User: The target is trafficking protein particle complex subunit 6B.

Target sequence: ENGRCTTKLESMGFRVGQGLIERFTKDTARFKDELDIMKFICKDFWTTVFKKQIDNLRTNHQGIYVLQDNKFRLLTQMSAGKQYLEHAPKYLAFTCGLIRGGLSNLGIKSIVTAEVSSMPACKFQVMIQKM

Starting binder: LKLSKKMREFILWLEYLVEYAEEGFEEKLGFPPPPADDEPSTLIVYDENGNIIHKFINGEEVQ

Modelled complex:
Amino acid sequence: ENGRCTTKLESMGFRVGQGLIERFTKDTARFKDELDIMKFICKDFWTTVFKKQIDNLRTNHQGIYVLQDNKFRLLTQMSAGKQYLEHAPKYLAFTCGLIRGGLSNLGIKSIVTAEVSSMPACKFQVMIQKM
Amino acid sequence: LKLSKKMREFILWLEYLVEYAEEGFEEKLGFPPPPADDEPSTLIVYDENGNIIHKFINGEEVQ
Repeated sequence: ENGRCTTKLESMGFRVGQGLIERFTKDTARFKDELDIMKFICKDFWTTVFKKQIDNLRTNHQGIYVLQDNKFRLLTQMSAGKQYLEHAPKYLAFTCGLIRGGLSNLGIKSIVTAEVSSMPACKFQVMIQKM
Repeated sequence: LKLSKKMREFILWLEYLVEYAEEGFEEKLGFPPPPADDEPSTLIVYDENGNIIHKFINGEEVQ
């Protein structure tokens, strides 16, 4: 039930992310490397969708990235409890899809997961697939 | 479900983006500007040891 709903929302986010990146690359110069792409995701891409930047980007320089949003826009107006439990997984799934879809449009396979750190803060882990 | 006005406007923006993607990006209009004003924002990039390797203010790298 919830698994099916979040899968559909992730797929919807994927398509949106693909389209947004396609539009950005029409006007944007080439990216230098993987970190450059991830910085773009944290800056321009995030701002377009959420009207703010990611606050912290962490990397192990080997294909793992953690994007930390300290005041995630989709969570900021929720009351704790019922609204959070009902809606947060949906918003996180959509957002994971956005990231995965944007990267896919650039030819990068990834696995994207998310968690709430301390409401409304959340983290998105991106694992780049090298194959 | 009771949502704030800002959240409702943001959800409408997301619905626009979904329709934009579903229409196959045939529109040539520039993206409408976000409904809210830009705020100063900072992005800090860290390595796995916790060292800062990049810092951006409003999209521009500093230092």

All structures and binding outcomes here are computed predictions, not measurements.

Tell me what the binder mutation M7F does to affinity.

Expert: It leaves predicted affinity about unchanged. Met7, in the first helix, becomes aromatic, but neither design docks reliably enough to assign contacts. The starting binder remains the template, the best design so far.

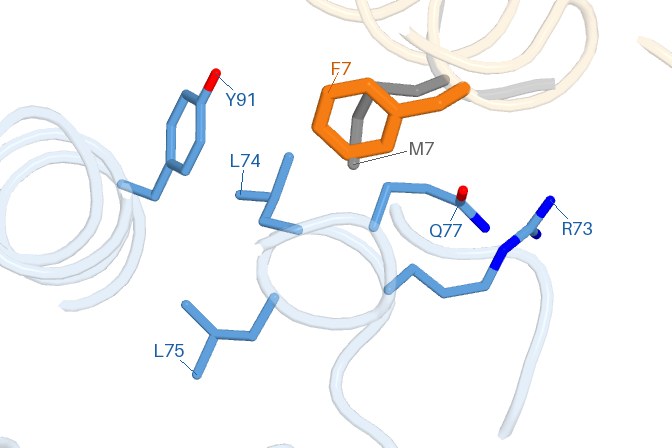
M7F is shown with the old side chain gray, the new one orange and target residues, including Leu74, Gln77 and Tyr91, blue. Only one of the repeated predictions is pictured each time, with dashes for its possible hydrogen bonds; the discussion ignores those that don't recur across predictions.

User: Does the W13H variant show enhanced affinity over the template?

Expert: No, predicted affinity is diminished. The first helix trades Trp13 for a smaller, more polar ring, with no dependable contacts to explain the loss.

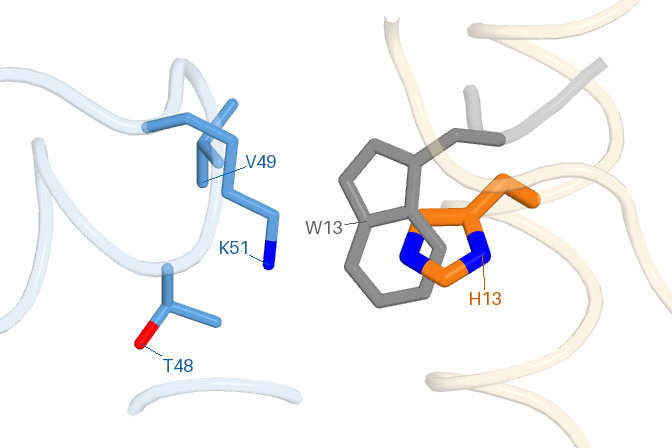
W13H is shown with target Thr48, Val49 and Lys51.

User: In what direction, if any, would V45H move binding?

Expert: Downward, in the model. Histidine may suit the first strand less than the β-branched Val45, though the docking remains uncertain.

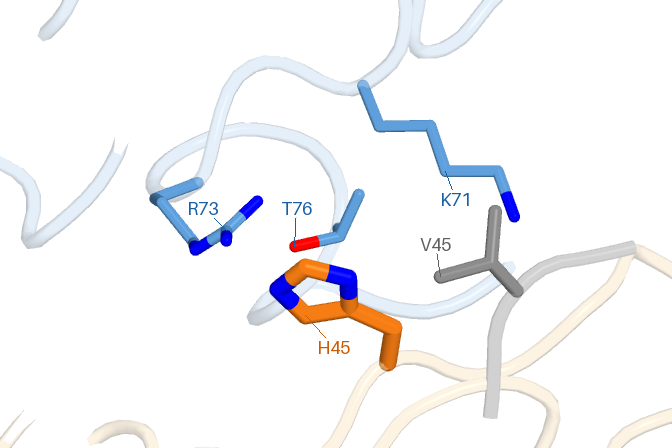
V45H is shown with target Lys71, Arg73 and Thr76.

User: Tell me if E27W compromises binding.

Expert: No, predicted binding is about the same. Replacing Glu27 in the second helix with a large aromatic leaves the binder's placement unresolved.

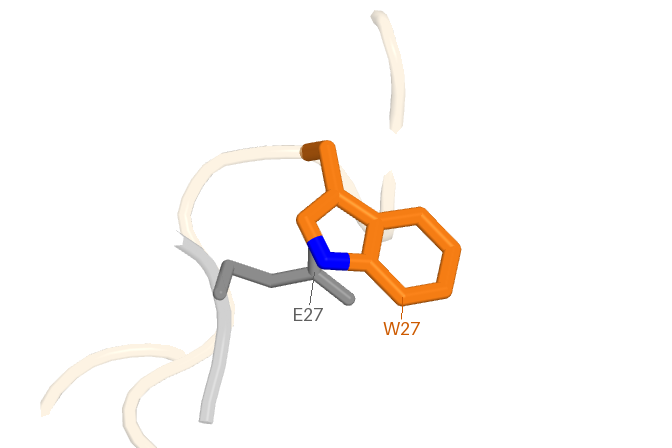
E27W is shown with no target residue nearby.

User: What does E27K do to affinity?

Expert: It leaves computed affinity much as it is. Neither bulk nor charge reversal registers here, suggesting that this position matters little in this template.

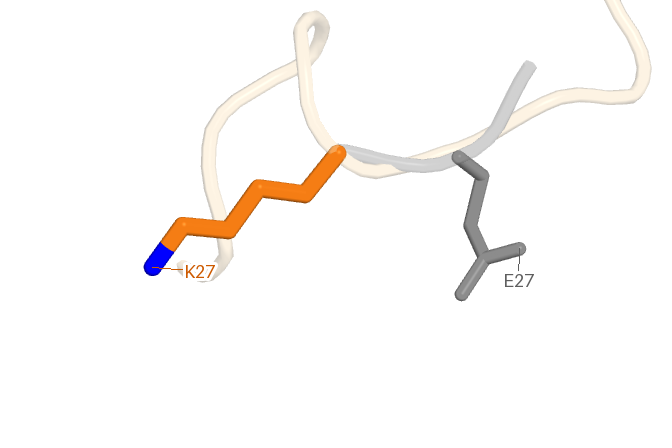
E27K is shown without target neighbours.

User: Does W13I enhance affinity?

Expert: No, it is predicted to diminish it. Polar and aliphatic replacements both fare worse, so tryptophan's large ring may matter, although no trustworthy contact shows how.

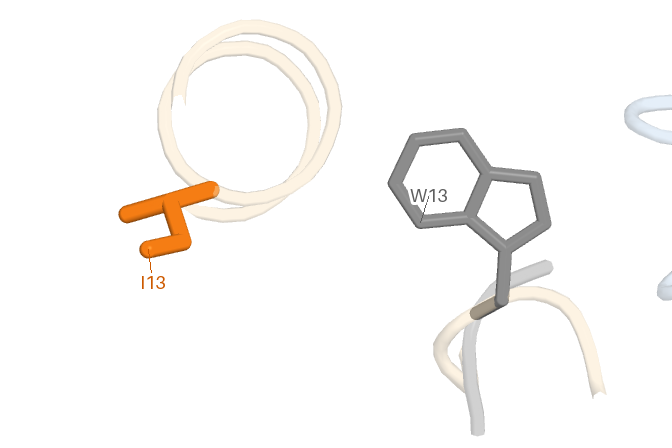
W13I is shown with no target residue in range.

User: Which way would I44Q move binding?

Expert: Neither way; predicted binding stays put. The first strand gains a polar amide, and the binder still has no settled position.

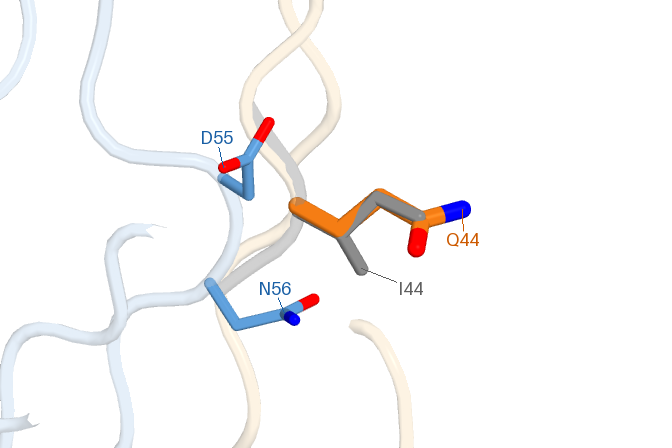
I44Q is shown with target Asp55 and Asn56.

User: Tell me if L1F compromises binding.

Expert: No, modelled binding holds level. One hydrophobic residue replaces another in the N-terminal loop without clarifying the docking.

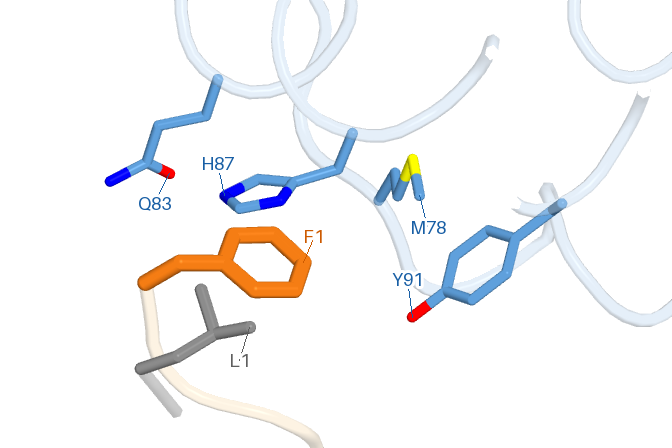
L1F is shown with target Met78, Gln83, His87 and Tyr91.

User: Tell me what L43D does to affinity.

Expert: It lowers predicted affinity. Aspartate is charged and a poor strand former, so it may disturb the first strand, but there are no reliable contacts to consult.

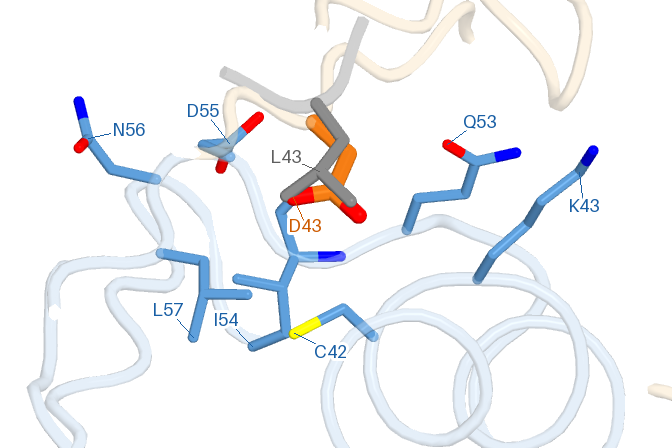
L43D is shown with target residues including Cys42, Lys43 and Ile54.

User: Does the K2S variant show enhanced affinity?

Expert: No, it is predicted to be comparable. The N-terminal loop loses a positive charge, and the binding mode stays undefined.

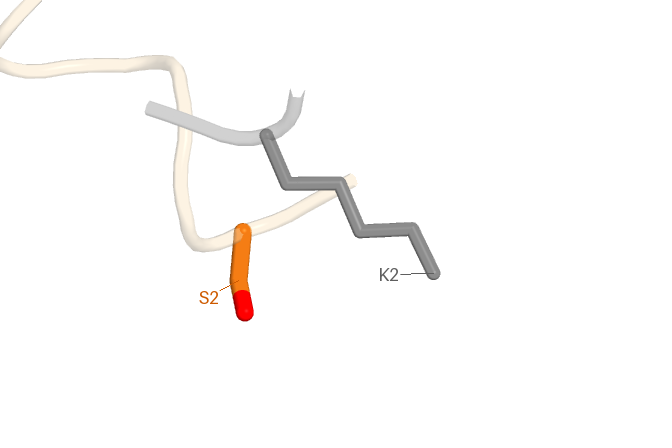
K2S is shown with no target residue nearby.

User: In what direction would L14Y, A21Y and D47L together move binding?

Expert: Downward, by prediction. Tyrosines enlarge Leu14 in the first helix and Ala21 in a loop, while another loop loses the charge of Asp47. No single mutation can be blamed, and the template is still the starting binder.

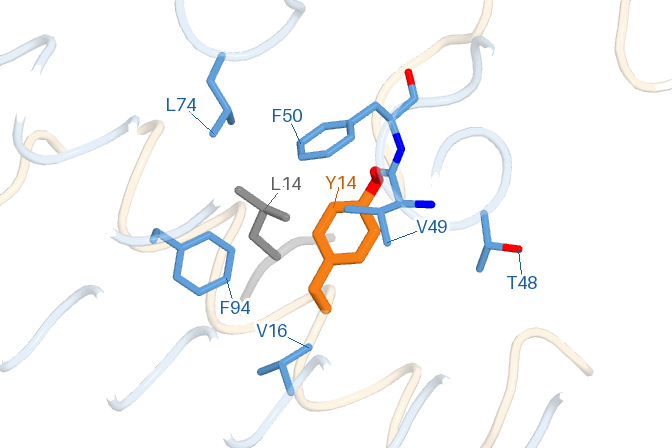
L14Y is shown with target residues including Val16, Val49 and Phe94.

User: Tell me if H54A compromises binding.

Expert: It doesn't; it strengthens predicted binding, and this variant becomes the template. The binder now docks credibly, with Ala54 in its second strand just grazing target Lys39. So faint a contact explains little; perhaps removing the bulkier histidine lets the strands settle against the target.

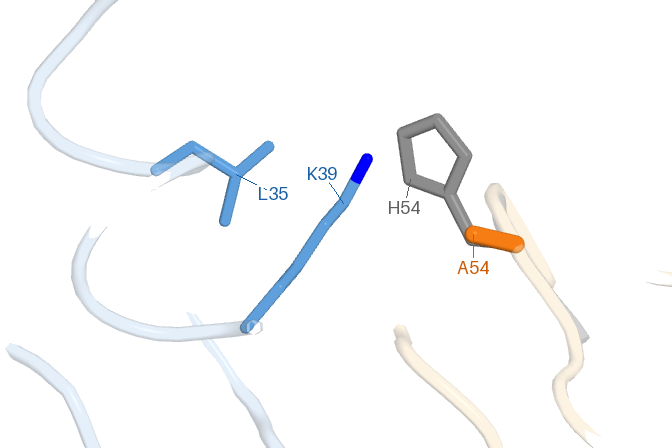
H54A is shown with target Leu35 and Lys39.

User: What does A21G do to affinity?

Expert: It raises predicted affinity greatly and is carried forward. In the binder's loop, Ala21 rests against target Val16, whereas Gly21 only brushes target Arg23, and the whole binder shifts.

Binder Leu1 and Leu3 now meet target Cys5 and Leu9, respectively, and the backbone of binder Lys2 hydrogen-bonds to target Lys90. In exchange, binder Met7 leaves target Gln77, binder Val18 leaves target Met12, and binder Trp13 loses its hydrogen bond to the backbone of target Thr48. Glycine's small size and backbone freedom plausibly allow a better overall fit.

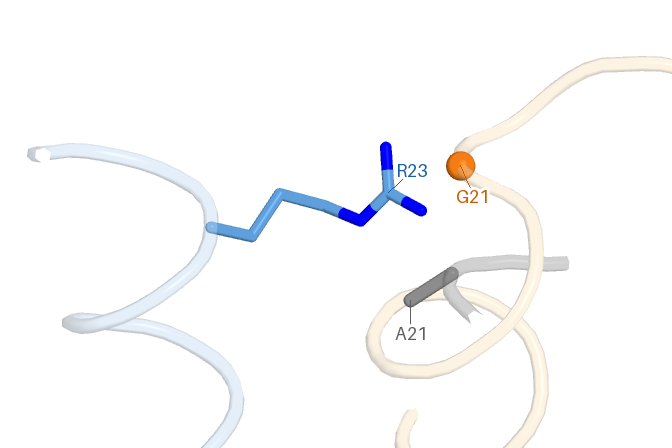
A21G is shown with target Arg23.

User: Does the variant with L43M, I44A and V45N show enhanced affinity?

Expert: No, predicted affinity is sharply diminished, so the template stays. In its first strand, Leu43 nestles among target Cys42, Lys43, Gln53, Ile54 and Asn56. Binder Ile44 makes backbone hydrogen bonds with target Asp55 and Leu57, and binder Val45 lies against that same leucine.

The variant no longer docks convincingly. Alanine and asparagine favor strands less than isoleucine and valine and offer less hydrophobic surface, so both pairing and packing may suffer. The individual effects cannot be separated.

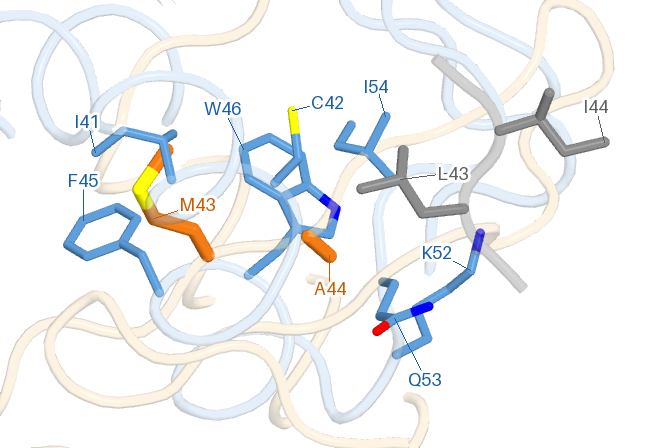
L43M and I44A are shown with target residues including Cys42, Gln53 and Ile54.

User: In what direction, if any, would Y46L move binding?

Expert: No direction; modelled binding stays put, as does the template. Either residue in this first-strand position contacts target Asn56 and Arg58 and pairs with the backbone of target Leu57 and Thr59, although binder Leu43 loses touch with target Gln53. The aromatic ring seems dispensable, perhaps because backbone pairing does most of the work.

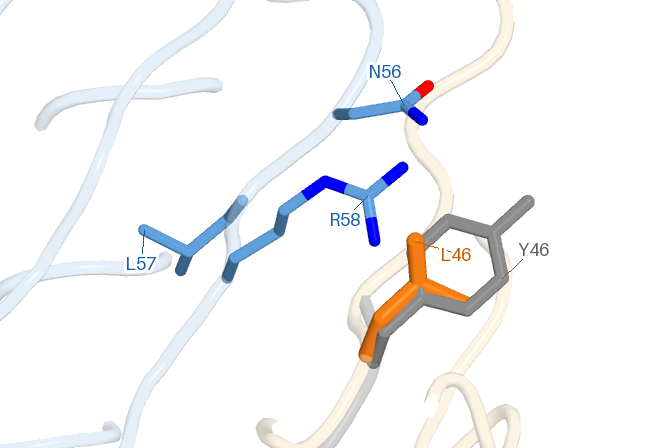
Y46L is shown with target Asn56, Leu57 and Arg58.

User: Tell me if D37N compromises binding.

Expert: It doesn't; predicted binding strengthens, and the mutation joins the template. Asp37, in a binder loop, only skims target Lys51 and Arg73, while Asn37 settles against Lys51. An acid might seem the natural partner for these basic residues, but a neutral amide may be easier to bury and can also donate a hydrogen bond.

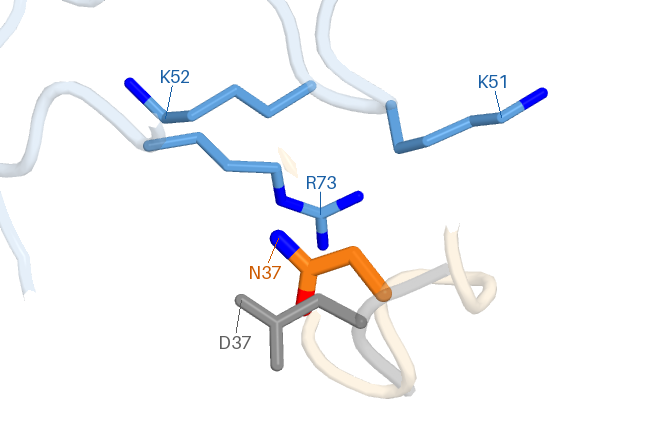
D37N is shown with target Lys51, Lys52 and Arg73.

User: Tell me what G24D does to affinity.

Expert: It leaves expected affinity about unchanged and is not kept. Neither glycine nor aspartate at this loop position makes lasting contact with the target, which probably explains the indifference.

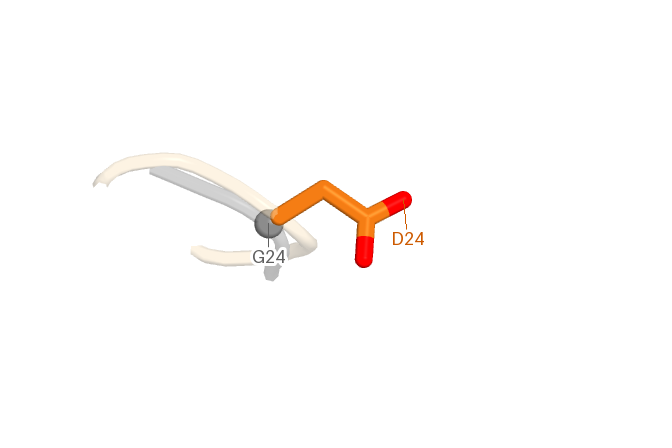
G24D is shown without target neighbours.

User: Does I53L enhance affinity over the template?

Expert: No, computed affinity is comparable, so Ile53 stays. From the second strand it lightly touches target Thr59 and His61. Leucine does likewise and also reaches target Leu35, apparently too faintly to matter.

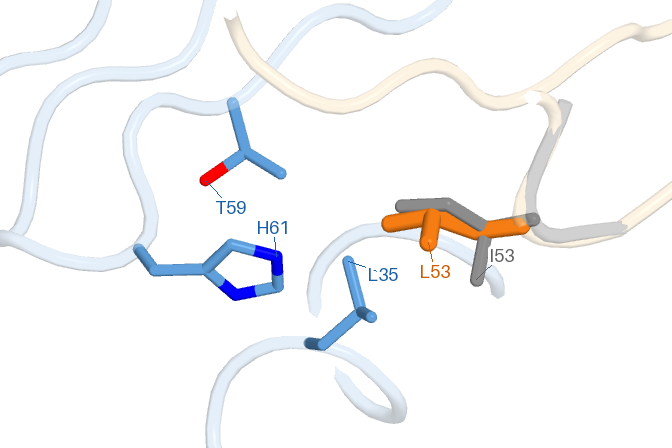
I53L is shown with target Leu35, Thr59 and His61.

User: Which way would M7F, E9R and Y46L together move binding?

Expert: Upward, in the prediction, and all three enter the template. In the first helix, Met7 contacts target Tyr91 and Phe94; Phe7 keeps both and adds target Leu9 and Lys90. Binder position 9, in the same helix, makes no persistent contact as glutamate or arginine. Binder Leu46 retains the backbone pairing and the contact with target Arg58 but loses target Asn56, and binder Ser4 loses its hydrogen bond to target Tyr91.

Fuller aromatic packing is a plausible reason for the gain, but no mutation can take the credit. M7F and Y46L are each neutral on earlier templates, and E9R never appears alone.

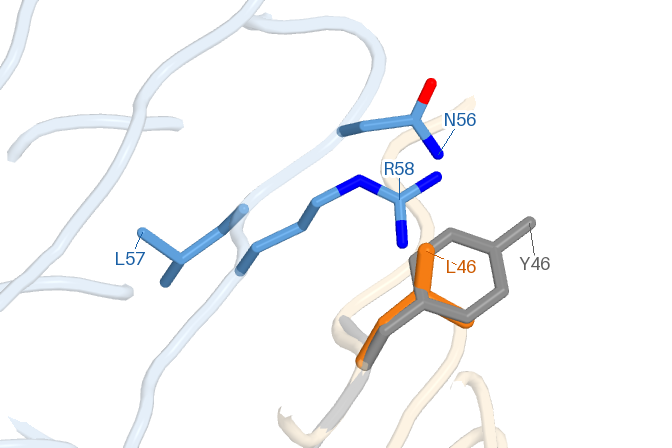
Y46L is shown beside target Asn56, Leu57 and Arg58.

User: Which design is best overall?

Expert: The one carrying M7F, E9R, A21G, D37N, Y46L and H54A. It is predicted to bind far better than the starting binder, with a confidently modelled interface.

Final sequence: LKLSKKFRRFILWLEYLVEYGEEGFEEKLGFPPPPANDEPSTLIVLDENGNIIAKFINGEEVQ

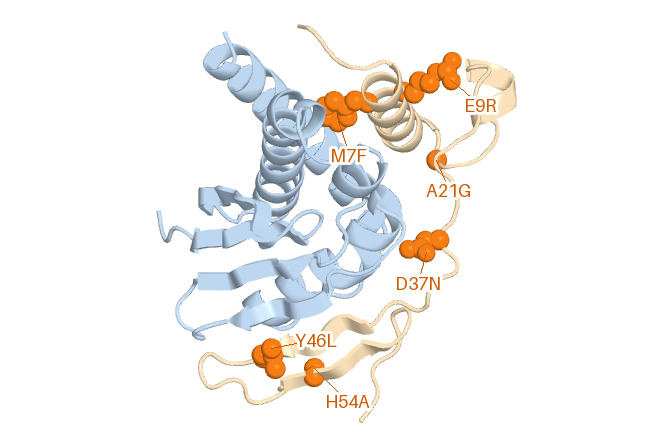
The whole complex is shown with the target pale blue, the binder pale orange and the side chains that differ from the start as orange spheres.

User: What does this target want from a binder?

Expert: The predictions favor a strand that pairs with the target's own, joining the backbones of binder Ile44, Leu46 and Glu48 to target Asp55, Leu57 and Thr59. Hydrophobic side chains flank this pairing: binder Leu43 against target Cys42 and Ile54, binder Val45 against target Lys39 and Leu57, and binder Phe56 along target Lys39 and Lys43. Binder position 46 accepts tyrosine or leucine.

They also favor an aromatic and aliphatic helix face. Binder Phe7, Phe10, Ile11 and Leu14 gather around target Phe94, while binder Leu17 and Val18 cover target Leu20 and hydrogen-bond through their backbones to target Arg23. Nearby, binder Leu1 and Leu3 extend the packing to target Cys5 and Leu9.

In the loops, neutral polar side chains suit binder positions 37 and 41, where asparagine and serine hydrogen-bond to the backbones of target Lys51 and Gln53. Small residues are favored at binder positions 21 and 54, despite making little contact.

The predictions argue against trading away the hydrophobic, strand-forming character of binder positions 43 to 45 and, on weaker evidence from the starting design, against shrinking binder Trp13.